A helical minibinder against outer membrane protein X

How does a helix take hold of a β-sheet? This site on outer membrane protein X from Enterobacteriaceae is largely a run of strands, with their backbone hydrogen bonds mostly spoken for and a face that mixes greasy side chains with glycines and alanines. A 76-residue binder must match that relief with the side chains of two helices. All structures and outcomes here are computed, and none has been measured.

Target sequence: MHKFNLAAAFLFFGAFTMPVFASNSMSINYAAGKESGAEKMHGMNVIFKHDMGNFALVASGTYIQNTSGSGNSYLKNKYASIMPGLAINITQDINFYGLAGISCGSKMKPDQSHEIYGAAFGTGLFYNLTNNIQLNTGYELGLVDNKEIDTFIIGIGYLF

Starting binder sequence: SKRTIKVILLNMEQLKIMIKMAKAPLKELEEEMEEEEEDEEEKEELEEKIKYIKAYIKVLKEMLEINEKMLIKALN

In silico complex, binder last:
């Protein structure tokens, strides 16, 4: 009964307390998001990681948009988020992070805009490919105006 | 909706955990600062780290407050 949970806890604490070669990083990521029943949005995400030894402080900013329609009847949808978070070490080369913050969405027509704020949640992985290059993949859920925007994130970061 | 409320609650719990996790290293740095009285360079480094973590904790607390307000709005 407790053998599996104890082993998982021991591995978690071991990874958390190990001296790590974790470094600060900046990642630039492609972001692709979708609201149910709507056209896809795309843009970018930037994630900063600041190493604290046993864990890292993480900050994420996302911006995605699309434009639907054409000519005089276009509609521009925008989504942005800011999320603080933490990363922990799973292995020497793999970090898991969680993010929680806020989001903002807007719908724009010519000469008009409407902004709505909501919650944002994120999670993902860093993988240290080399001493200076990390890979990043993640997922972000934004809740704006009772709508759910699911965003996939993938990119590359520089370790320093 | 029910899912909106669940996500806001998840965010609030994550923010609370993050605040707790950040307070431990802050406490350790403050204790180290008290013990280190002779090396001015070391003191300056510790002060910067303490300021940074305090600012980060302040941001986490503000985000928690915003999510709490969103929860109240979602329940009404």
């Amino acid at each position: 009964m407790h053998k599996f949970n104890l082993a998982a806890a021991f591995l978690f604490f071991g990874a958390f307390t190990m001296p790590v070669f974790a470094s600060n990083s900046m990642s630039i990521n492609y972001a692709a998001g979708k609201e149910s029943g709507a056209e896809k949005m795309h843009g970018m995400n930037v994630i900063f990681k600041h190493d604290m030894g046993n864990f890292a402080l993480v900050a994420s900013g996302t911006y995605i948009q699309n434009t639907s329609g054409s000519g005089n009847s276009y509609l521009k949808n925008k989504y942005a988020s800011i999320m603080p978070g933490l990363a922990i070490n799973i292995t020497q080369d793999i970090n898991f992070y969680g993010l929680a913050g806020i989001s903002c969405g807007s719908k724009m027509k010519p000469d008009q805009s409407h902004e709505i704020y909501g919650a944002a949640f994120g999670t993902g992985l860093f993988y240290n490919l080399t001493n200076n290059i990390q890979l990043n993949t993640g997922y972000e859920l934004g809740l704006v105006d009772n709508k759910e925007i699911d965003t996939f994130i993938i990119g590359i970061g520089y370790l320093f | 909706s029910k899912r909106t409320i669940k996500v806001i609650l998840l965010n609030m719990e994550q923010l609370k955990i993050m605040i707790k996790m950040a307070k431990a290293p802050l406490k350790e740095l403050e204790e180290e600062m008290e013990e280190e009285e002779e090396d001015e360079e070391e003191k300056e480094e510790l002060e910067e780290k303490i300021k940074y973590i305090k600012a980060y904790i302040k941001v986490l607390k503000e985000m928690l407050e915003i999510n709490e307000k969103m929860l109240i709005k979602a329940l009404n």

Mutations are always in the binder. Each variant is built on, and compared with, the working design, meaning the best so far.

Would a variant with phenylalanine in place of Leu15 outcompete the starting design? No, it is predicted to lose by a wide margin. Leu15, on the first helix, rests against the target's Ala100, whereas the variant cannot be placed on the target with any confidence. A rigid ring may be too bulky here, but there are no reliable new contacts to confirm that.

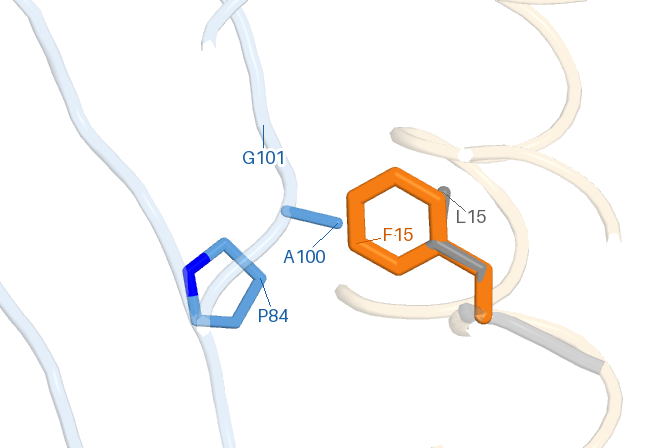
Phenylalanine in place of Leu15, overlaid near target Pro84, Ala100 and Gly101, with the old side chain gray, the new one orange and the target's residues blue. Only one of the repeated predictions is pictured each time, with dashes for its possible hydrogen bonds; a bond that most other predictions lack is treated as absent in the text.

Would threonine in place of Met63 hurt the binder's grip? No, the model expects a better grip. Met63, on the second helix, lies against the target's Pro84, Gly101 and Ile102. Threonine keeps Pro84 and Gly101 but gives up Ile102, and binder Tyr56 loses touch with Pro84. Lost contacts do not explain a gain, though a shorter side chain may let the helix sit more comfortably. Thr63 joins the working design.

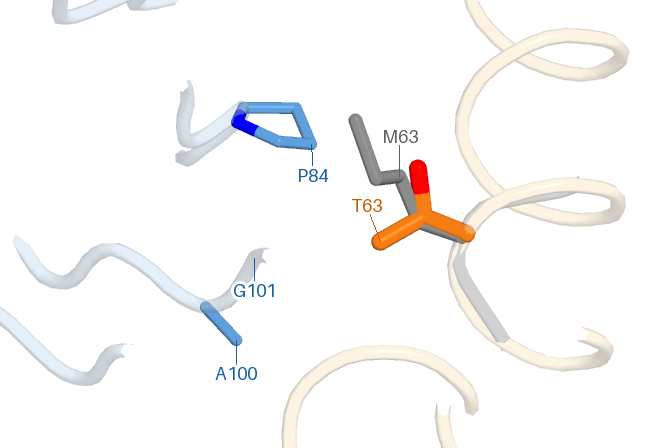
Threonine in place of Met63, beside target Pro84, Ala100 and Gly101.

Does histidine in place of Leu60 improve on the working design? No, predicted binding declines sharply. Leu60, on the second helix, covers the target's Pro84, and with histidine no dependable complex emerges. A polar ring is probably a poor partner for proline's hydrocarbon surface, so leucine stays.

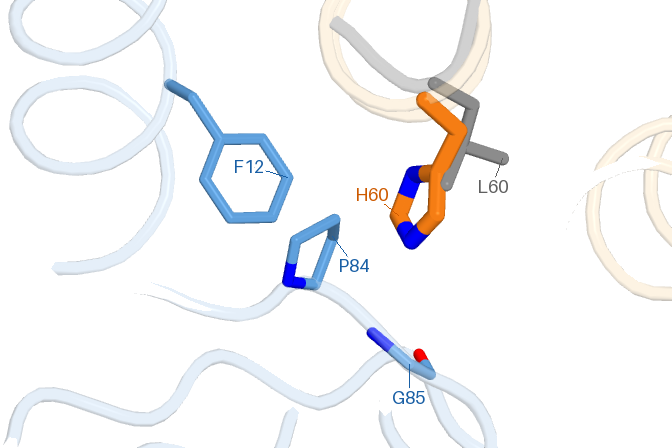
Histidine in place of Leu60, overlaid near target Phe12, Pro84 and Gly85.

Does isoleucine in place of Leu15 do anything to binding? Yes, it weakens it in the prediction. Both isomers touch the target's Ala100. Elsewhere, binder Val7 gains target Leu141, while binder Thr63 loses target Pro84. Isoleucine branches closer to the backbone than leucine does, and since phenylalanine also fares badly, this position seems to need a particular shape as well as a greasy side chain.

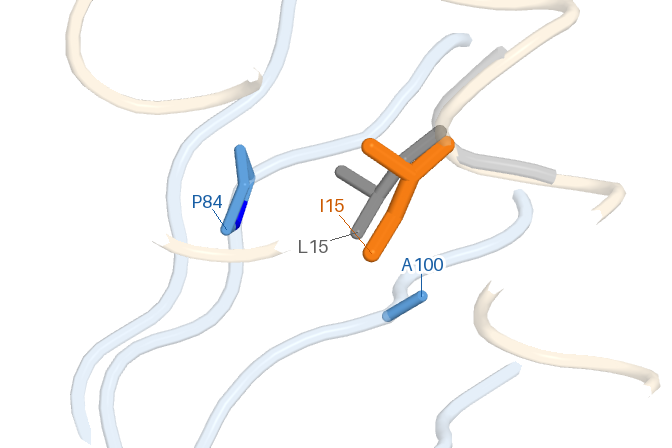
Isoleucine in place of Leu15, beside target Pro84 and Ala100.

What does alanine in place of Ile53 do to affinity? It lowers the predicted affinity. Ile53, on the second helix, leans on Met52 in a target loop, which alanine's methyl group scarcely reaches. Binder Tyr56 picks up target Phe16, but that apparently does not repay the lost hydrophobic cover. Ile53 is kept.

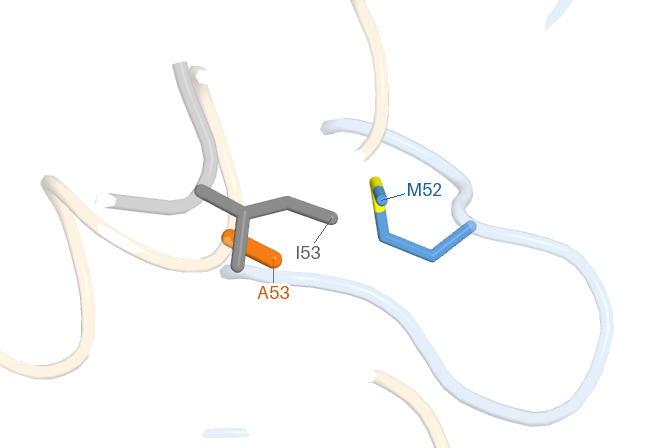
Alanine in place of Ile53, beside target Met52.

Would a variant with aspartate in place of Glu62 outcompete the working design? Plausibly not, as they look evenly matched in the model. Neither acid at this second-helix position makes lasting contact with the target, and the charge is unchanged. Binder Gln14 lets go of target Phe121 at no evident cost. The mutation is not carried forward.

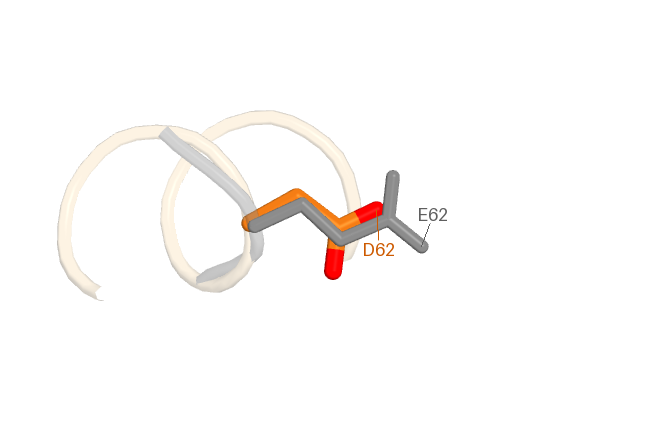
Aspartate in place of Glu62, with no target residue near enough to draw.

Would alanine in place of Val7, together with phenylalanine in place of Met70, hurt the grip? Yes, the pair is predicted to weaken binding. On the first helix, Ala7 still touches the target's Leu143, with less surface to offer than valine. On the second, Phe70 keeps methionine's contacts with target Gly118 and Ala119 and adds Ile102 and Tyr117. Target Pro84 also trades binder Thr63 for Tyr56. This variant alone cannot say which mutation is costly, and neither is adopted from it.

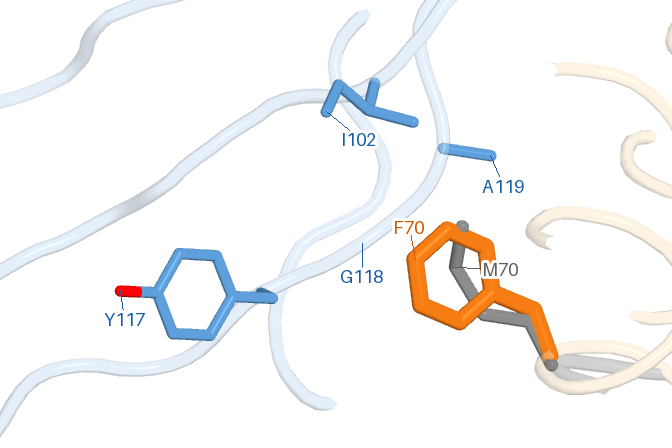
Phenylalanine in place of Met70, beside target Ile102, Tyr117, Gly118 and Ala119.

Compared with the working design, does phenylalanine in place of Met18 improve binding? Yes, the computed binding improves. The binder's Met18, on the first helix, lies across target Gly85, Leu86 and Leu99. The ring keeps Gly85 and Leu86 and covers Gly98 instead of Leu99. Glycines have no side chain, so they leave an open floor on a sheet, which probably suits a flat ring. Binder Ile53 slips off target Met52, but Phe18 is carried forward.

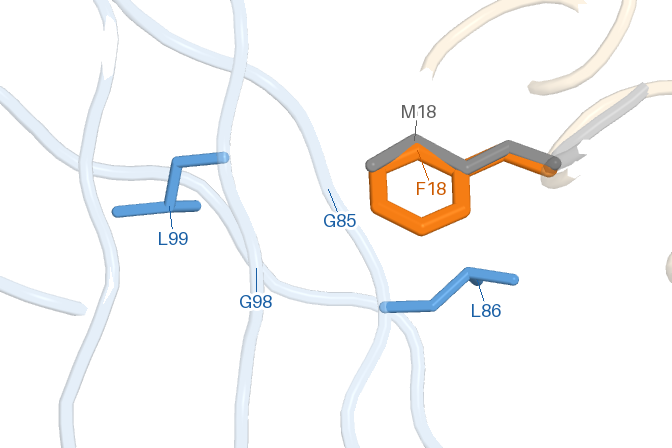
Phenylalanine in place of Met18, beside target Gly85, Leu86, Gly98 and Leu99.

Does phenylalanine in place of Met70, on its own, do anything to binding? Yes, it is predicted to strengthen it. Methionine now touches target Ile102, Gly118 and Ala119, and the ring keeps these while adding Tyr117. Binder Ile53 also regains target Met52. Again an aromatic side chain seems to suit a shallow patch around a glycine, and Phe70 enters the working design. The earlier paired loss now points toward Ala7, although that variant also lacked Phe18.

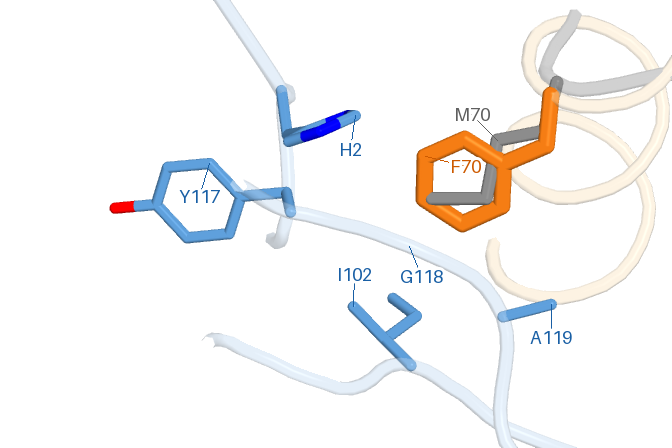
Phenylalanine in place of Met70, with target Ile102, Tyr117, Gly118 and Ala119 around it.

What do alanine in place of Arg3 and leucine in place of Tyr52 do to affinity? Together they lower it, according to the model. Arg3, at the start of the first helix, forms a salt bridge with the target's Glu148, which uncharged alanine merely grazes. On the second helix, Tyr52 touches the target's Ala15 and Met18, while leucine touches its Ala15, His50 and Leu57. Binder Met21 also loses target Phe55. The broken salt bridge is a likely cause, but it is not tested separately. Both mutations are dropped.

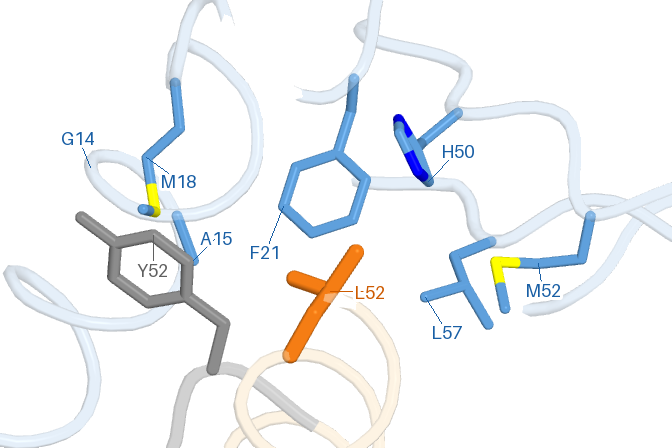
Leucine in place of Tyr52, near target Ala15, Met18, His50 and Leu57.

Would a variant with valine in place of Ile66 and leucine in place of Phe70 outcompete the working design? Plausibly not, since the prediction has them about level. Val66 keeps isoleucine's contacts with target Phe4 and Ile102. Leu70 holds target Gly118 and Ala119 but gives up Ile102 and Tyr117. Binder Gln14 loses a hydrogen bond to the backbone of target Leu99, and binder Tyr52 leaves target Met18. These losses cost surprisingly little, so this end of the second helix may not strictly need a ring. Ile66 and Phe70 remain.

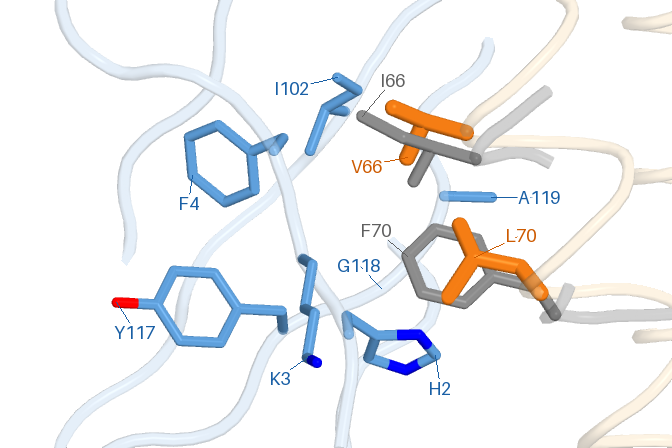
Leucine in place of Phe70 and valine in place of Ile66, near target Phe4, Ile102, Tyr117, Gly118 and Ala119.

Would valine in place of Asn11, alanine in place of Pro25 and aspartate in place of Tyr52 hurt the grip? No, together they are expected to improve it. Asn11 touches target Ala100 and hydrogen-bonds to the backbone of Ala120, whereas Val11 sits on Ala119. Ala25 keeps proline's contact with target Phe55 but not with Met52. Asp52 gives up tyrosine's contacts with target Ala15 and Met18 and hydrogen-bonds to His50.

The whole binder also shifts. Its Gln14 moves from target Leu99 and Phe121 to Ala100, its Leu10 leaves Phe121, its Phe18 gains Leu99, and its Lys49 reaches Met52. Valine may suit the greasy sheet, and alanine generally suits a helix better than proline, but no single mutation can be credited. All three are carried forward.

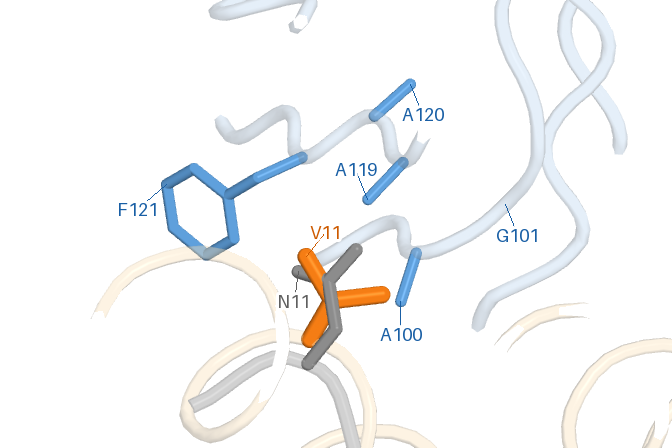
Valine in place of Asn11, near target Ala100, Ala119, Ala120 and Phe121.

Does phenylalanine in place of Ile17 improve on the working design? No, predicted binding is on a par. Neither side chain at this first-helix position keeps steady contact with the target, so the added hydrophobic surface presumably has nothing to work on. Ile17 stays.

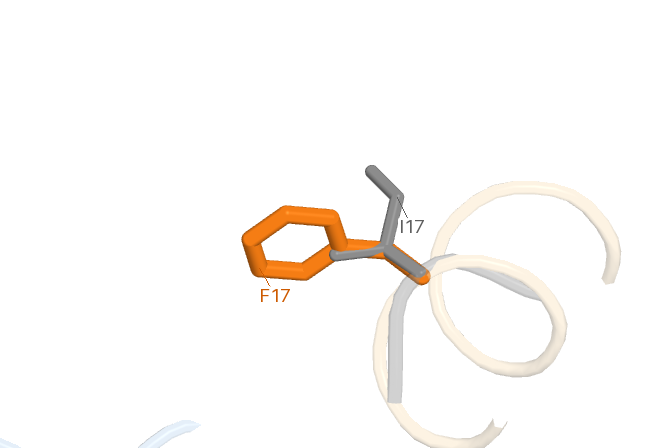
Phenylalanine in place of Ile17, with no target residue close enough to show.

Do phenylalanine in place of Val11 and tyrosine in place of Ile17 do anything to binding? Yes, they weaken it greatly in the model. Val11 rests on the target's Ala119 and Ile17 has no regular partner, while the variant finds no convincing placement at all. Because position 17 has already tolerated a ring, crowding by Phe11 is the likelier cause, though tyrosine is not tested alone. Neither is kept.

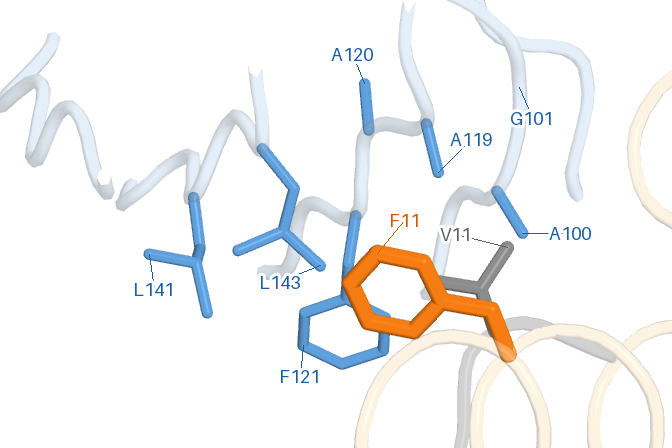
Phenylalanine in place of Val11, near target Ala100, Ala119, Ala120 and Phe121.

What do threonine in place of Gln14 and methionine in place of Tyr56 do to affinity? They raise the predicted affinity. Thr14 touches the target's Ala100, as glutamine does. Met56 keeps target Leu57 and Pro84 and gains Phe16, while giving up tyrosine's contact with Gly85 and its hydrogen bonds to the backbone of Val58 and Gly85. Binder Leu10 regains target Phe121 and Val11 adds Ala120, although Thr63 leaves Pro84. A better nonpolar fit may outweigh the lost hydrogen bonds, but the credit belongs to the pair. Both join the working design.

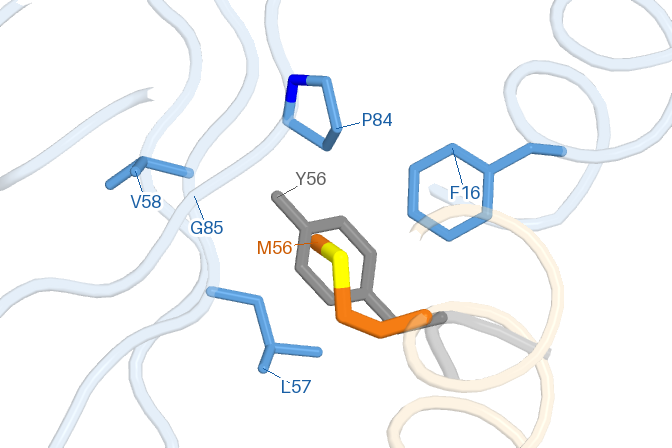
Methionine in place of Tyr56, near target Phe16, Leu57, Val58, Pro84 and Gly85.

Would a variant with arginine in place of Ala25 outcompete the working design? Plausibly not, for their modelled binding is much the same. Arginine keeps the contact with target Phe55 and adds a hydrogen bond to the backbone of Met52. At this loop, such a bond may do little more than replace one to water. Ala25 stays.

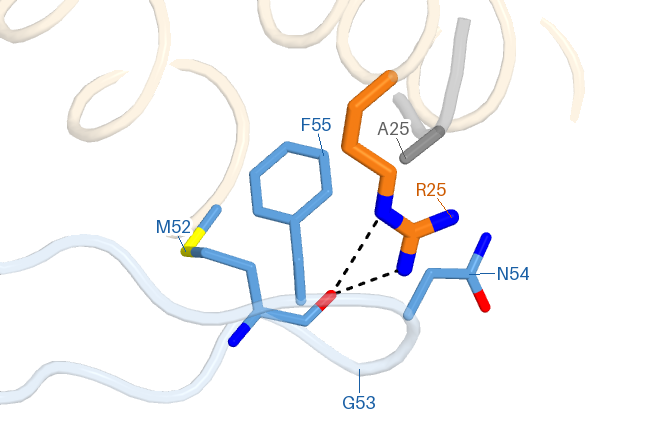
Arginine in place of Ala25, beside target Met52, Gly53, Asn54 and Phe55.

Would tyrosine in place of Asp52 hurt the grip? No, binding is expected to hold steady. Tyrosine still lies against the target's His50, without aspartate's hydrogen bond. That bond therefore looks dispensable, and the earlier triple mutation may owe its gain more to positions 11 or 25. Asp52 is retained.

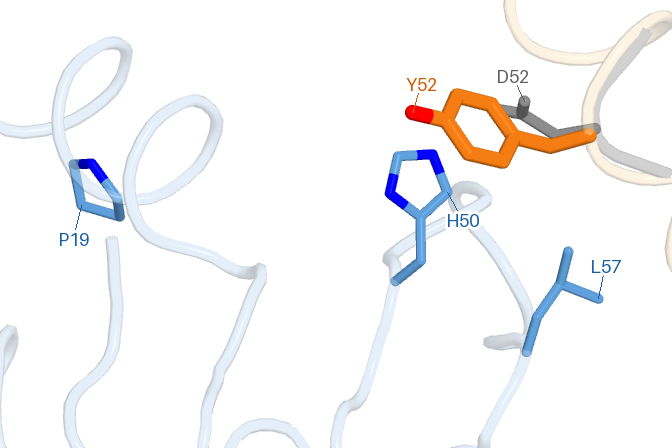
Tyrosine in place of Asp52, near target Pro19, His50 and Leu57.

Do isoleucine in place of Val7, phenylalanine in place of Leu10 and isoleucine in place of Val59 improve on the working design? No, computed binding is about equal. Ile7 adds target Glu148 to Leu141 and Leu143, and Phe10 stays on Phe121. On the second helix, Ile59 keeps target Pro84 but loses Phe12 and Phe16, while binder Val11 leaves target Ala120 and Phe121. The extra bulk seems to rearrange contacts without net benefit, and none of these mutations is adopted.

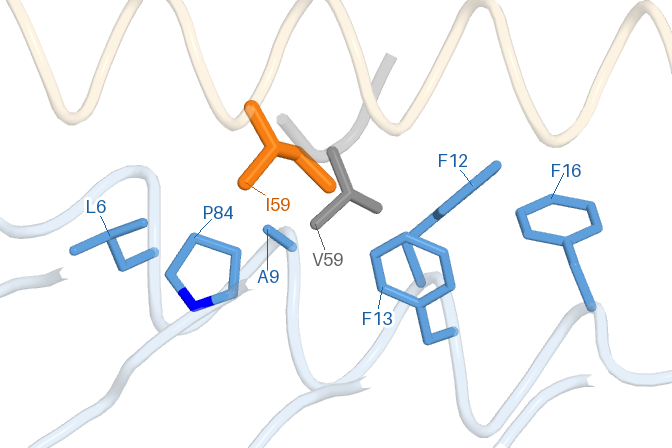
Isoleucine in place of Val59, near target Phe12, Phe16 and Pro84.

The best design overall is thus the working design with Val11, Thr14, Phe18, Ala25, Asp52, Met56, Thr63 and Phe70. It is predicted to bind far better than the start, with a confidently modelled interface.

Final binder sequence: SKRTIKVILLVMETLKIFIKMAKAALKELEEEMEEEEEDEEEKEELEEKIKDIKAMIKVLKETLEINEKFLIKALN

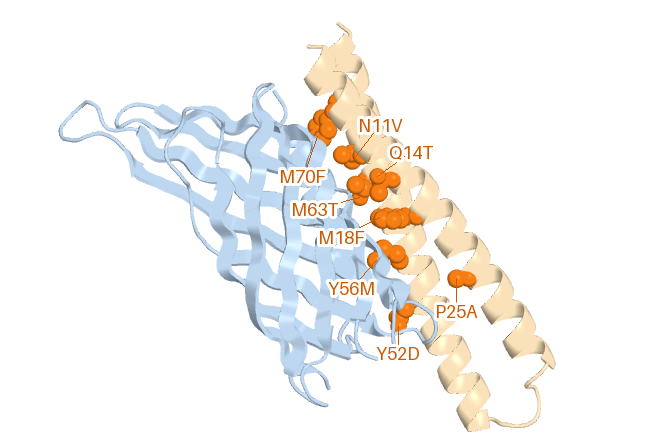
The final complex, with the target pale blue, the binder pale orange and the side chains that differ from the start shown as orange spheres.

For this target, the predictions favor a mostly nonpolar face whose side chains match the relief of the sheet. They favor phenylalanine at binder position 18, over target Gly85 and Gly98, and at 70, over Gly118, although leucine there does about as well when paired with Val66. They favor leucine at 15 against target Ala100, leucine at 60 against Pro84, the compact threonine at 63 over Gly101, and isoleucine rather than alanine at 53 beside the loop carrying Met52 and Phe55.

With less certainty, because these positions are only changed in combination, they favor binder Val11, Thr14 and Met56, at least a valine's bulk at 7 against target Leu141 and Leu143, and Arg3 paired with target Glu148. Binder positions 17, 25, 52 and 62 accept their single substitutions with little predicted effect.

The predictions argue against phenylalanine or isoleucine at 15, histidine at 60 and probably a ring at 11. They also give little reason to chase hydrogen bonds at the edges of this site, where adding or removing one leaves modelled binding about the same.